User: The target is the RNA-binding protein KhpA from Bacillaceae, and the binder is an antibody Fv with one heavy and one light chain, each numbered sequentially.
Target sequence: MGQTIELVKTLVKALVEHPEEVHVTEQVQEREVRFRLTVHPEDIRHVIGRRGRTIQAIRTVVAAAMASPGMRIHLEVHQREGVEE
Starting binder, heavy chain then light chain: VH: EVQLQESGPSLVKPSQTLSLTCSVTGDSISSEYWSWIRKFPGNKLEYMGYIGVDGKTRYHPSLKSRISITRDTSKNQYYLQLNSVTTEDTATYYCASTNLRVWGAGTTVTVSS VL: DIVLTQSPATLSVTPGDSVSLSCRASQSAIFILHWYQQKSHESPRLLIKYADFLESGIPSRFSGSGSGTDFTLSINSVETEDFGMYFCQQNYRFPYTFGGGTKLEIK

Predicted structure:
């Protein structure tokens, strides 16, 4: 789903203050696609929205764009990590 | 559906190494971050550390001299080693996904002579 | 480290009561604060993520609010299955930390 991941990237980058920190990966399983969104911690609220309204809207748009009946779509938001100690 | 199950000894002597295994089913461990958390007597929870999708780890600063988190992707398992344990390491140990949405059942480890 | 202080330590209520549980952070966690329930002999269960986002499958009588340093978990009309421990957890700055918990018990 190369077109779908680019849609996710475009939507997320438009919502954040640090678009250069946005990374998206996808994992496709039999009946599930998971998009792992990594963003700057201060931007997580912009992507999630109050009570999750924004991330749910993104999921709805992405689900419509995929048009794949029976496929579950998960959007998981994570802050940027990987700093070693 | 993702499920996690801890396994290992329930009793460890002071100064020895505590070794635990988390067996993961329903997902590949290489596609997620995986954590160890422990709950002390008195209901105090401590986030011990994680291993990421690239195999890199991050450890609680108070533990970093004696903790190791590793994985074996062919067995879909990840592991906790805690060296030089004392009675203060007596706790229930949990494995969990990084977002802490899915937790194992927990395994109680007592450190005693 | 961000220290999370939960109050009260114990809350005794009758089923049907509505309650609020407090979690205060020693430094801002902005809104990256999650709530967990743990019943006797069970592992923790995620209830609320990111301060106010209800986890899928969790009853709507649970809600969360707050940002910065002051956070609240609310349970509207407590049911008998709700008794147990409640923990807040910040995931903003490593090391990630948990609150000391609030025990919700039957009066």
């Amino acid at each position: 789903m190369g077109q779908t991941i680019e849609l996710v990237k475009t939507l997320v980058k438009a919502l954040v203050e640090h678009p250069e920190e946005v990374h998206v990966t996808e994992q496709v399983q039999e009946r599930e696609v998971r998009f792992r969104l990594t963003v700057h911690p201060e931007d997580i609220r912009h992507v999630i929205g109050r009570r999750g309204r924004t991330i749910q809207a993104i999921r709805t748009v992405v689900a419509a764009a995929m048009a794949s009946p029976g496929m579950r779509i998960h959007l998981e938001v994570h802050q940027r990590e990987g700093v070693e100690e | 559906e993702v499920q996690l199950q801890e396994s290992g000894p329930s009793l460890v002597k002071p100064s020895q190494t505590l070794s635990l295994t988390c067996s993961v089913t329903g997902d590949s461990i290489s596609s997620e971050y995986w954590s160890w958390i422990r709950k002390f007597p008195g209901n105090k929870l401590e986030y011990m550390g994680y291993i990421g999708v690239d195999g890199k780890t991050r450890y609680h600063p108070s533990l970093k001299s004696r903790i190791s988190i590793t994985r074996d992707t062919s067995k879909n398992q990840y592991y906790l080693q805690l060296n030089s344990v004392t009675t203060e390491d007596t706790a229930t140990y949990y494995c969990a996904s990084t977002n802490l949405r899915v937790w194992g059942a927990g395994t109680t480890v007592t450190v005693s002579s | 480290d961000i220290v999370l202080t939960q109050s009260p330590a114990t809350l005794s209520v009758t089923p049907g009561d509505s309650v609020s549980l407090s979690c205060r952070a020693s430094q801002s966690a902005i809104f990256i604060l999650h709530w967990y329930q743990q019943k006797s002999h069970e592992s923790p269960r995620l209830l609320i993520k990111y301060a106010d986002f209800l986890e899928s499958g969790i009853p709507s009588r649970f809600s969360g609010s707050g940002s910065g340093t002051d956070f609240t978990l609310s349970i509207n009309s407590v049911e008998t299955e709700d008794f147990g421990m409640y923990f807040c957890q910040q995931n903003y700055r490593f090391p990630y930390t948990f609150g000391g918990g609030t025990k919700l018990e039957i009066k």
The structures and effects discussed here are computed by a structure prediction model, not measured, and may not reflect real binding. The first step is light-chain Y92R. Tyr92 is in CDR-L3 and packs against the target's Pro41. Does Y92R confer improved recognition of the target?

Expert: No, recognition is predicted to worsen, so Tyr92 stays. Arg92 makes only marginal contact with the target's Gln79, Glu84 and Glu85. Probably the lost aromatic packing on proline isn't repaid, even with acidic residues nearby.

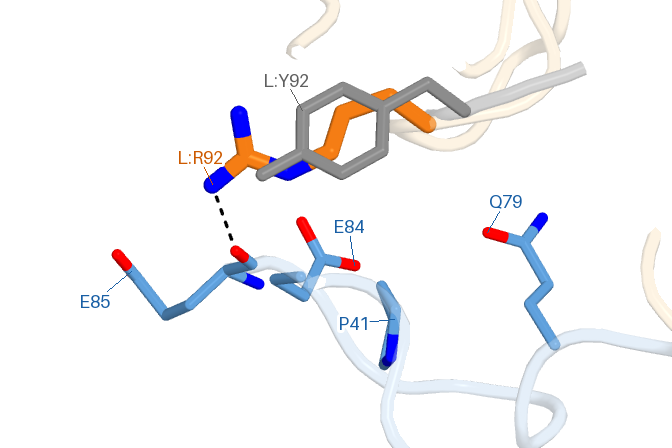
Light-chain Y92R with target residues Pro41, Gln79, Glu84 and Glu85; the old side chain is gray, the new one orange and the target blue. Here and below, any dashes link polar atoms that lie close in one sampled model; only those that persist from model to model count as bonds in the text.

User: The next step pairs two light-chain mutations, Y50F and F94Y. Tyr50, in CDR-L2, packs on the target's Ile44 and Ile48 and hydrogen-bonds to the backbone of Val77. Phe94, in CDR-L3, has no lasting target contact. Do they make this binder a better binder?

Expert: No, a much worse one by prediction, and neither is kept. The model can't place the variant with confidence, so there are no new contacts to read. Phe50 lacks the hydroxyl that Tyr50 could use for hydrogen bonding, which may matter, but the pair can't be separated here.

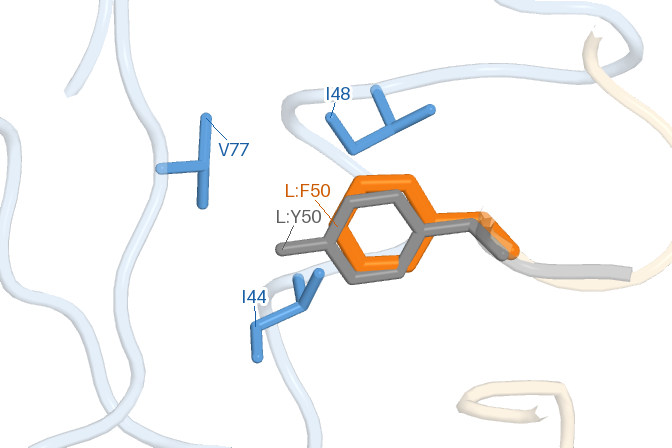
Light-chain Y50F laid onto the earlier design's pose, with target residues Ile44, Ile48 and Val77.

User: Now light-chain Y50H alone, replacing the same Tyr50 with its isoleucine packing and its bond to Val77. Does it improve complementarity at the interface with the target?

Expert: No, predicted binding worsens by a wide margin, and Tyr50 remains. Again the placement is unreliable. This time position 50 is the only change, so the design at this stage seems to depend on it. Histidine is smaller and more polar than tyrosine, so it probably covers the two isoleucines less well.

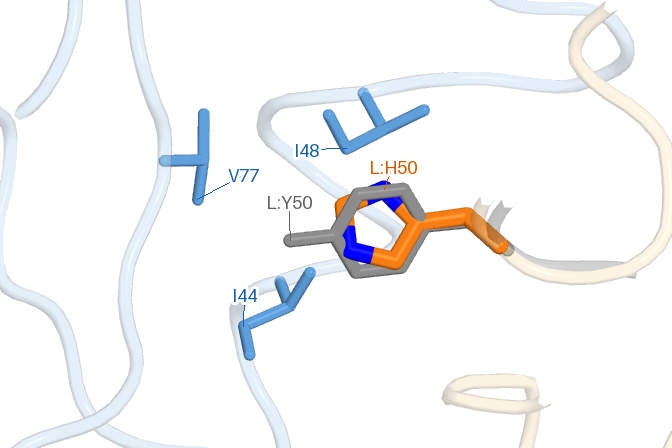
Light-chain Y50H laid onto the earlier design's pose, with target residues Ile44, Ile48 and Val77.

User: Explain what heavy-chain S31T and light-chain N91D, made together, do to the binding of the binder. Ser31, in CDR-H1, has no lasting target contact; Asn91, in CDR-L3, hydrogen-bonds to Gln79 through its own backbone.

Expert: Together they are predicted to impair binding severely, so both are dropped. No trustworthy pose emerges. One possible factor is the negative charge of Asp91, since this side of the target carries Glu81 and Glu84, but the step doesn't show which mutation does the harm.

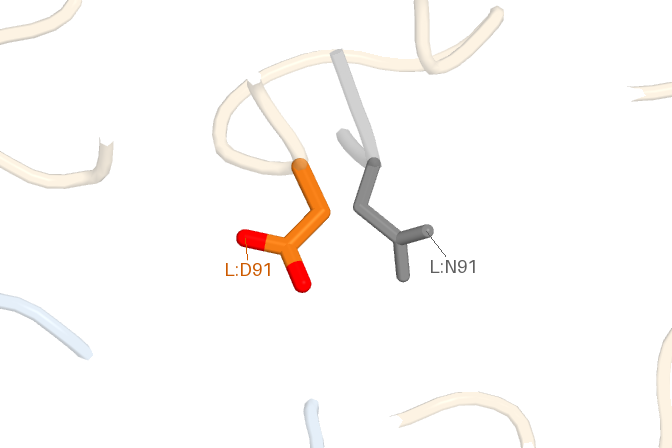
Light-chain N91D, with no target residue close enough to be drawn.

User: Quick sanity check on light-chain Y96N: gain, loss, or wash? Tyr96 is in CDR-L3 and hydrogen-bonds to the target's Gln79 and Glu81.

Expert: A predicted gain, and Y96N is carried forward into the best design so far. Curiously, Asn96 makes no lasting contact itself. Instead, heavy-chain Asn99 gains a hydrogen bond to the backbone of Val77. The smaller side chain may let the heavy chain settle closer, though the contacts alone don't prove it.

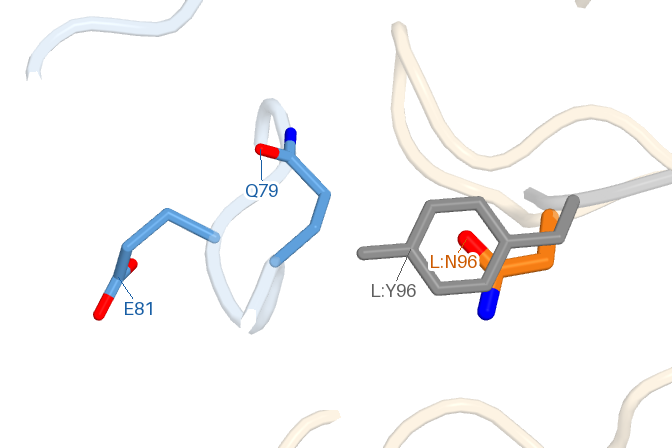
Light-chain Y96N with target residues Gln79 and Glu81.

User: Next come heavy-chain S31T and light-chain F53L. Ser31 now has slight contact with the target's Gln27 and Arg36, while Phe53, in CDR-L2, packs on Arg51, Gly52 and Ile55. Do these mutations confer improved recognition of the target?

Expert: No, recognition is predicted to worsen, and neither is kept. Leu53 packs on Ile48 only, and Thr31 just grazes Arg36. Light-chain Ile32 gains packing on Pro41 and Gln79, and light-chain Asn96 bonds to Glu81, but heavy-chain Arg101 loses its salt bridge with Glu76. Leucine, smaller and not aromatic, likely covers less of the surface; still, the two changes came together.

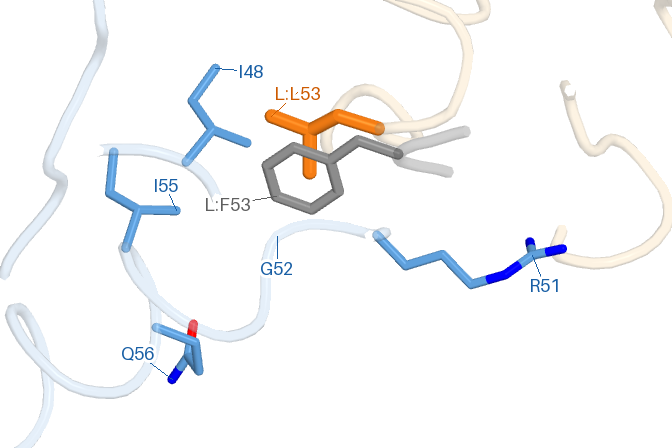
Light-chain F53L with target residues Ile48, Arg51, Gly52, Ile55 and Gln56.

User: Does heavy-chain R101Y make this binder a better binder? Arg101, in CDR-H3, forms a salt bridge with the target's Glu76 but also lies close to Arg34, a like charge.

Expert: Yes, it is predicted to, and R101Y joins the best design so far. Tyr101 has no lasting target contact. Ser31 gains hydrogen bonds to Arg36 and heavy-chain Tyr47 gains one to Glu81, while heavy-chain Glu32 loses its salt bridge with Arg36, Thr98 its packing on His78, and Asn99 its bond to Val77. Relief from the repulsion near Arg34 may help, though the contact changes are mixed.

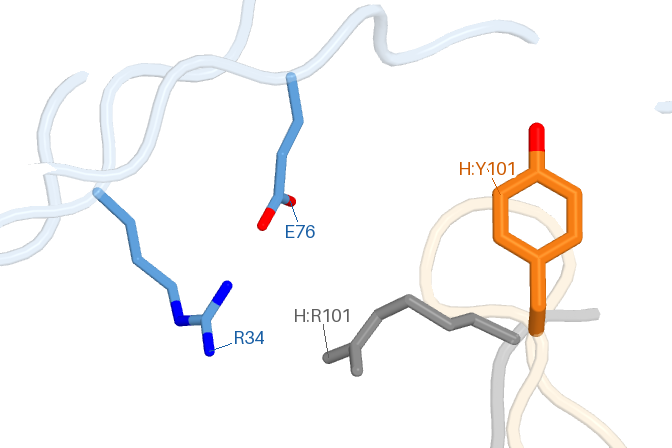
Heavy-chain R101Y with target residues Arg34 and Glu76.

User: Now two CDR-L1 mutations in the light chain, I30K and I32F. Ile30 has no lasting target contact, and Ile32 only grazes Ile44 and Val83. Do they improve complementarity at the interface with the target?

Expert: Yes, predicted binding improves, and both are carried forward. Phe32 packs on Ile44, Gln79 and Val83, whereas Lys30 still has no lasting contact. Elsewhere in the light chain, Tyr50 packs on and hydrogen-bonds to Gln79, and Arg93 forms a salt bridge with Glu84. The larger aromatic ring probably fills the hydrophobic patch better, though Lys30 can't be ruled out as a contributor.

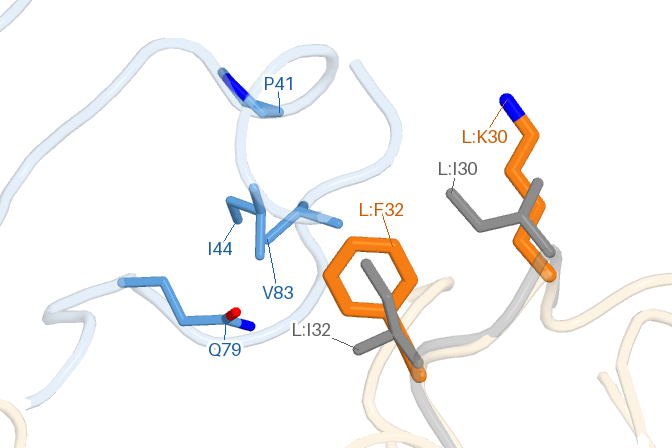
Light-chain I30K and I32F with target residues Pro41, Ile44, Gln79 and Val83.

User: Explain what heavy-chain Y33T does to the binding of the binder. Tyr33, in CDR-H1, packs on the target's His78, Gln79 and Arg80.

Expert: It is predicted to impair binding, so Tyr33 stays. Thr33 hydrogen-bonds to Glu81, but the binder shifts on the target, and Ser31's backbone bond to His78 and Tyr47's packing on Glu81 disappear. Threonine is probably too small to replace tyrosine's broad packing.

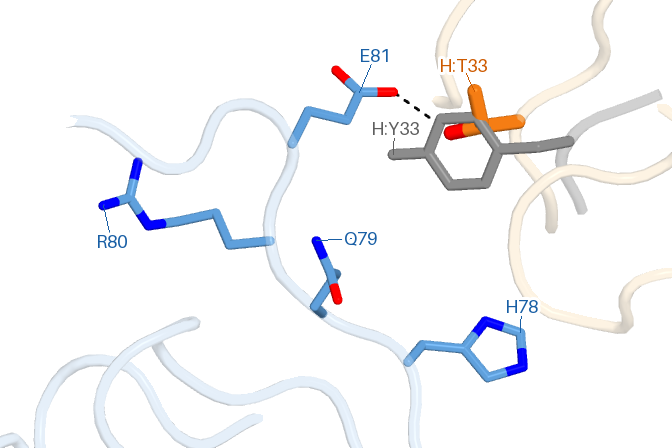
Heavy-chain Y33T with target residues His78, Gln79, Arg80 and Glu81.

User: Quick sanity check on heavy-chain N99F: gain, loss, or wash? Asn99, in CDR-H3, packs on His78 and Gln79 and hydrogen-bonds to the backbone of Gln79.

Expert: A large predicted loss, and Asn99 is retained. Phe99 packs on Gln79 alone and the pose moves. Ser31 loses its hydrogen bonds to Arg36 and His78, and Tyr33 its packing on His78. Phenylalanine's side chain is bulkier and can't make asparagine's hydrogen bond, which likely explains much of this.

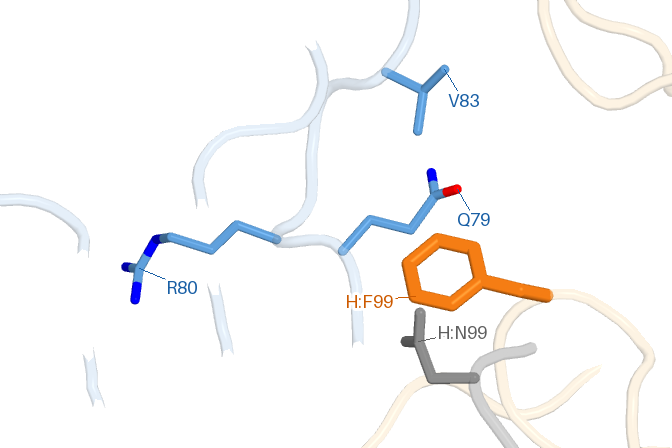
Heavy-chain N99F, the old binder laid onto the new pose, with target residues Gln79, Arg80 and Val83.

User: Two light-chain positions return together, as Y50H and Y92R. Tyr50 now packs on Ile44, Ile48 and Gln79 and hydrogen-bonds to Gln79. Tyr92 packs on Val83 and Glu84 and bonds to both, backbone to backbone. Does the pair confer improved recognition of the target?

Expert: No; recognition is predicted to be about the same, so the best design so far doesn't change. His50 keeps only the packing on Ile48. Arg92 keeps the backbone bonds and adds a salt bridge with Glu84, as does Lys30. These new charge pairs may offset what position 50 gives up, so in this later design the two replacements are tolerated together.

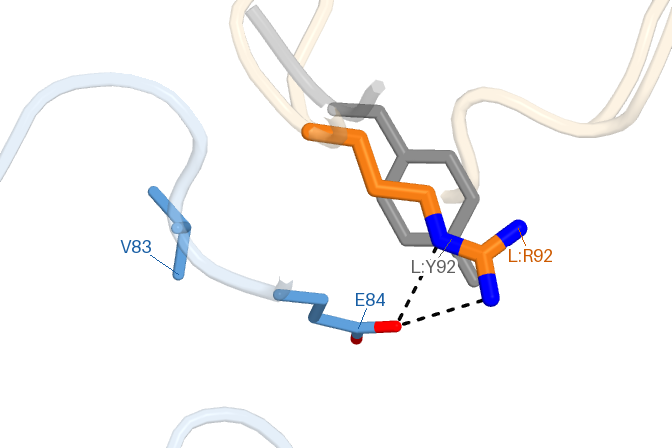
Light-chain Y92R with target residues Val83 and Glu84.

User: Does light-chain F53Y make this binder a better binder? Phe53 now packs on the target's Ile48, Arg51, Gly52, Ile55 and Gln56.

Expert: No, it's predicted to be no different, and Phe53 stays. Tyr53 keeps nearly all that packing and hydrogen-bonds to Gln56. The aromatic ring is preserved, which probably explains the level result.

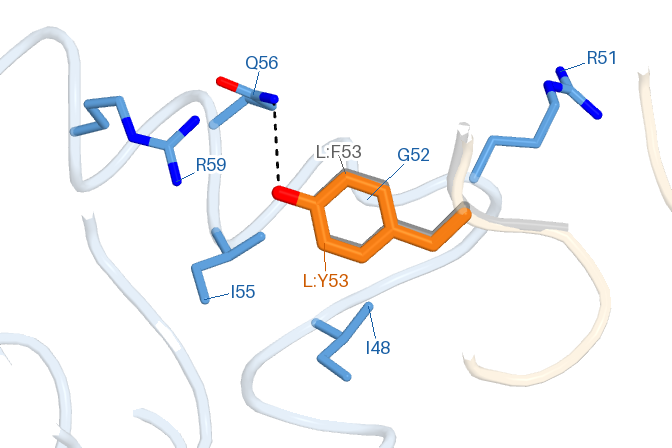
Light-chain F53Y with target residues Ile48, Arg51, Gly52, Ile55, Gln56 and Arg59.

User: Next, heavy-chain Y33Q with light-chain N96L. Tyr33 packs on His78, Gln79 and Arg80; Asn96 now packs on and hydrogen-bonds to Glu81. Do they improve complementarity at the interface with the target?

Expert: No, predicted binding worsens, and both are dropped. Gln33 packs only on Glu81, Leu96 has no lasting contact, and Ser31 loses its bonds to Arg36 and His78. Leucine can't hydrogen-bond to Glu81 through its side chain, and glutamine lacks tyrosine's ring; either could contribute.

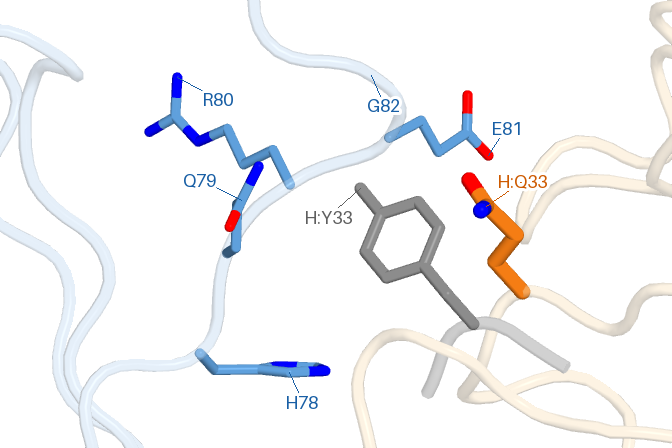
Heavy-chain Y33Q with target residues His78, Gln79, Arg80, Glu81 and Gly82.

User: Explain what light-chain D52W does to the binding of the binder. Asp52, in CDR-L2, packs on the target's Arg51 and hydrogen-bonds to its backbone.

Expert: It is predicted to impair binding severely, so Asp52 stays. The model finds no dependable pose. Tryptophan is much larger and carries no negative charge to suit the arginines here, so size, charge or both may be to blame.

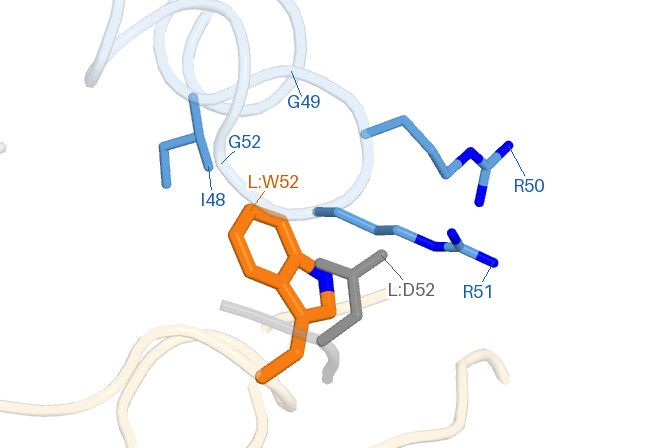
Light-chain D52W with target residues Ile48, Gly49, Arg50, Arg51 and Gly52.

User: Quick sanity check on light-chain D52N, at that same Asp52: gain, loss, or wash?

Expert: Another large predicted loss, and Asp52 is kept. The pose is again uncertain. Asparagine is close to aspartate in size but neutral, so the negative charge itself probably matters beside Arg45, Arg50 and Arg51.

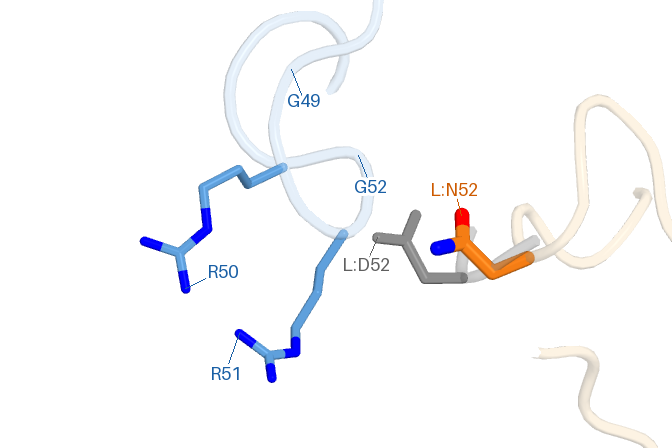
Light-chain D52N with target residues Gly49, Arg50, Arg51 and Gly52.

User: Now light-chain R93K and N96K, both in CDR-L3. Arg93 forms a salt bridge with Glu84, and Asn96 packs on and hydrogen-bonds to Glu81. Do they confer improved recognition of the target?

Expert: No; recognition is predicted to be essentially unaffected, and neither is adopted. Lys93 has only slight contact with Gly82 and Glu84, while Lys96 forms a salt bridge with Glu81. One charge pair seems to be traded for another.

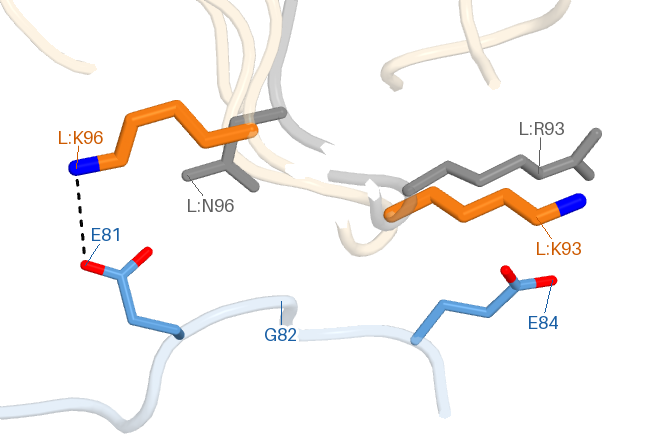
Light-chain R93K and N96K with target residues Glu81, Gly82 and Glu84.

User: Does heavy-chain L100H make this binder a better binder? Leu100, in CDR-H3, just grazes Arg34 and Glu76.

Expert: No, it's predicted to be no different, and Leu100 stays. His100 merely grazes Arg36. Tyr33 and Tyr47 shift their packing around Glu81, and Ser31 loses its bond to Arg36. A side chain with so little contact probably has little to lose.

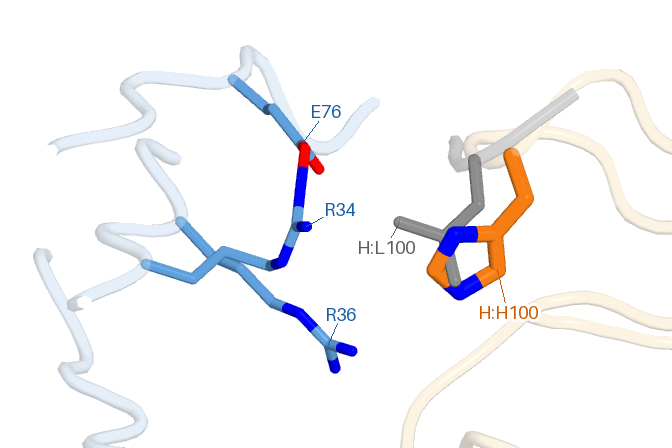
Heavy-chain L100H with target residues Arg34, Arg36 and Glu76.

User: And heavy-chain S31N? Ser31 hydrogen-bonds to Arg36, and through its own backbone to His78. Does the mutation improve complementarity at the interface with the target?

Expert: No, predicted binding is unchanged, and Ser31 stays. Asn31 keeps the backbone bond to His78 but loses the one to Arg36, which therefore seems dispensable.

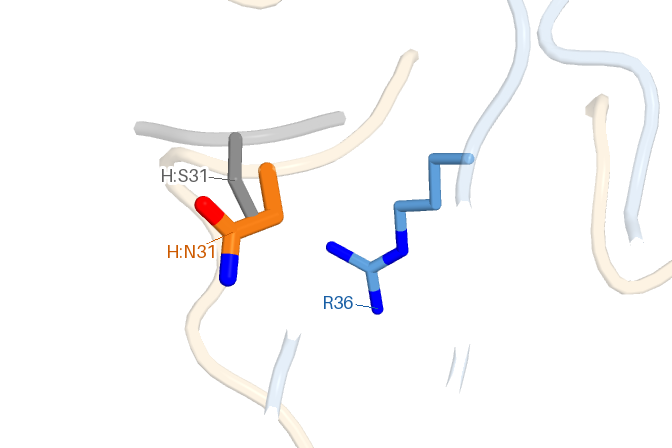
Heavy-chain S31N with target residue Arg36.

User: Which design ends up best, and what does this target want from a binder?

Expert: The best overall carries light-chain Y96N, I30K and I32F and heavy-chain R101Y, and is predicted to be far better than the start.
Final binder, heavy chain then light chain: VH: EVQLQESGPSLVKPSQTLSLTCSVTGDSISSEYWSWIRKFPGNKLEYMGYIGVDGKTRYHPSLKSRISITRDTSKNQYYLQLNSVTTEDTATYYCASTNLYVWGAGTTVTVSS VL: DIVLTQSPATLSVTPGDSVSLSCRASQSAKFFLHWYQQKSHESPRLLIKYADFLESGIPSRFSGSGSGTDFTLSINSVETEDFGMYFCQQNYRFPNTFGGGTKLEIK

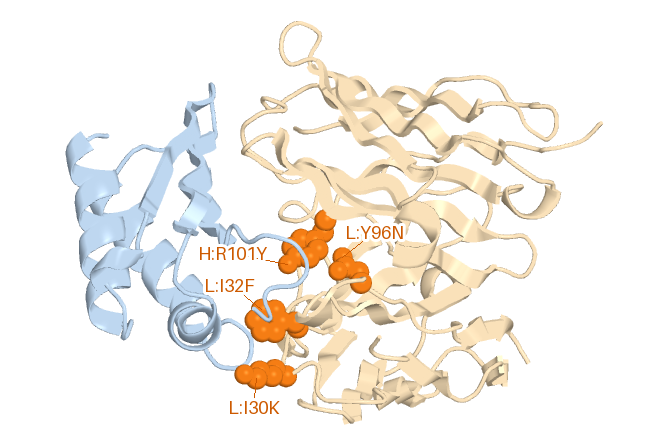
The whole final complex, target pale blue and binder pale orange, with the side chains that differ from the start as orange spheres.

User: Position by position, then?

Expert: In the light chain, the predictions favor aspartate at 52, beside the target's arginines; both neutral replacements fail badly. They favor an aromatic residue at 53, over Ile48, Arg51, Gly52 and Ile55, where tyrosine does as well as phenylalanine. Phe32 suits the patch of Ile44 and Val83, though it arrived with Lys30. Tyr50 is the safe choice over Ile44 and Ile48: histidine fails early but is tolerated later alongside Y92R. Position 96, facing Glu81, accepts asparagine, or lysine when paired with R93K; leucine appears only in a losing pair.

In the heavy chain, keep Tyr33 for its packing across His78, Gln79 and Arg80, and Asn99 for its compact, polar fit at Gln79. Position 101 does better as tyrosine than as arginine near Arg34, while positions 31 and 100 have some freedom.

What to avoid, then, is neutralizing Asp52, putting a bulky nonpolar side chain at 99, or shrinking Tyr33. Positive charge near Glu81 and Glu84 can form salt bridges, but these predictions show it holding level rather than winning clearly.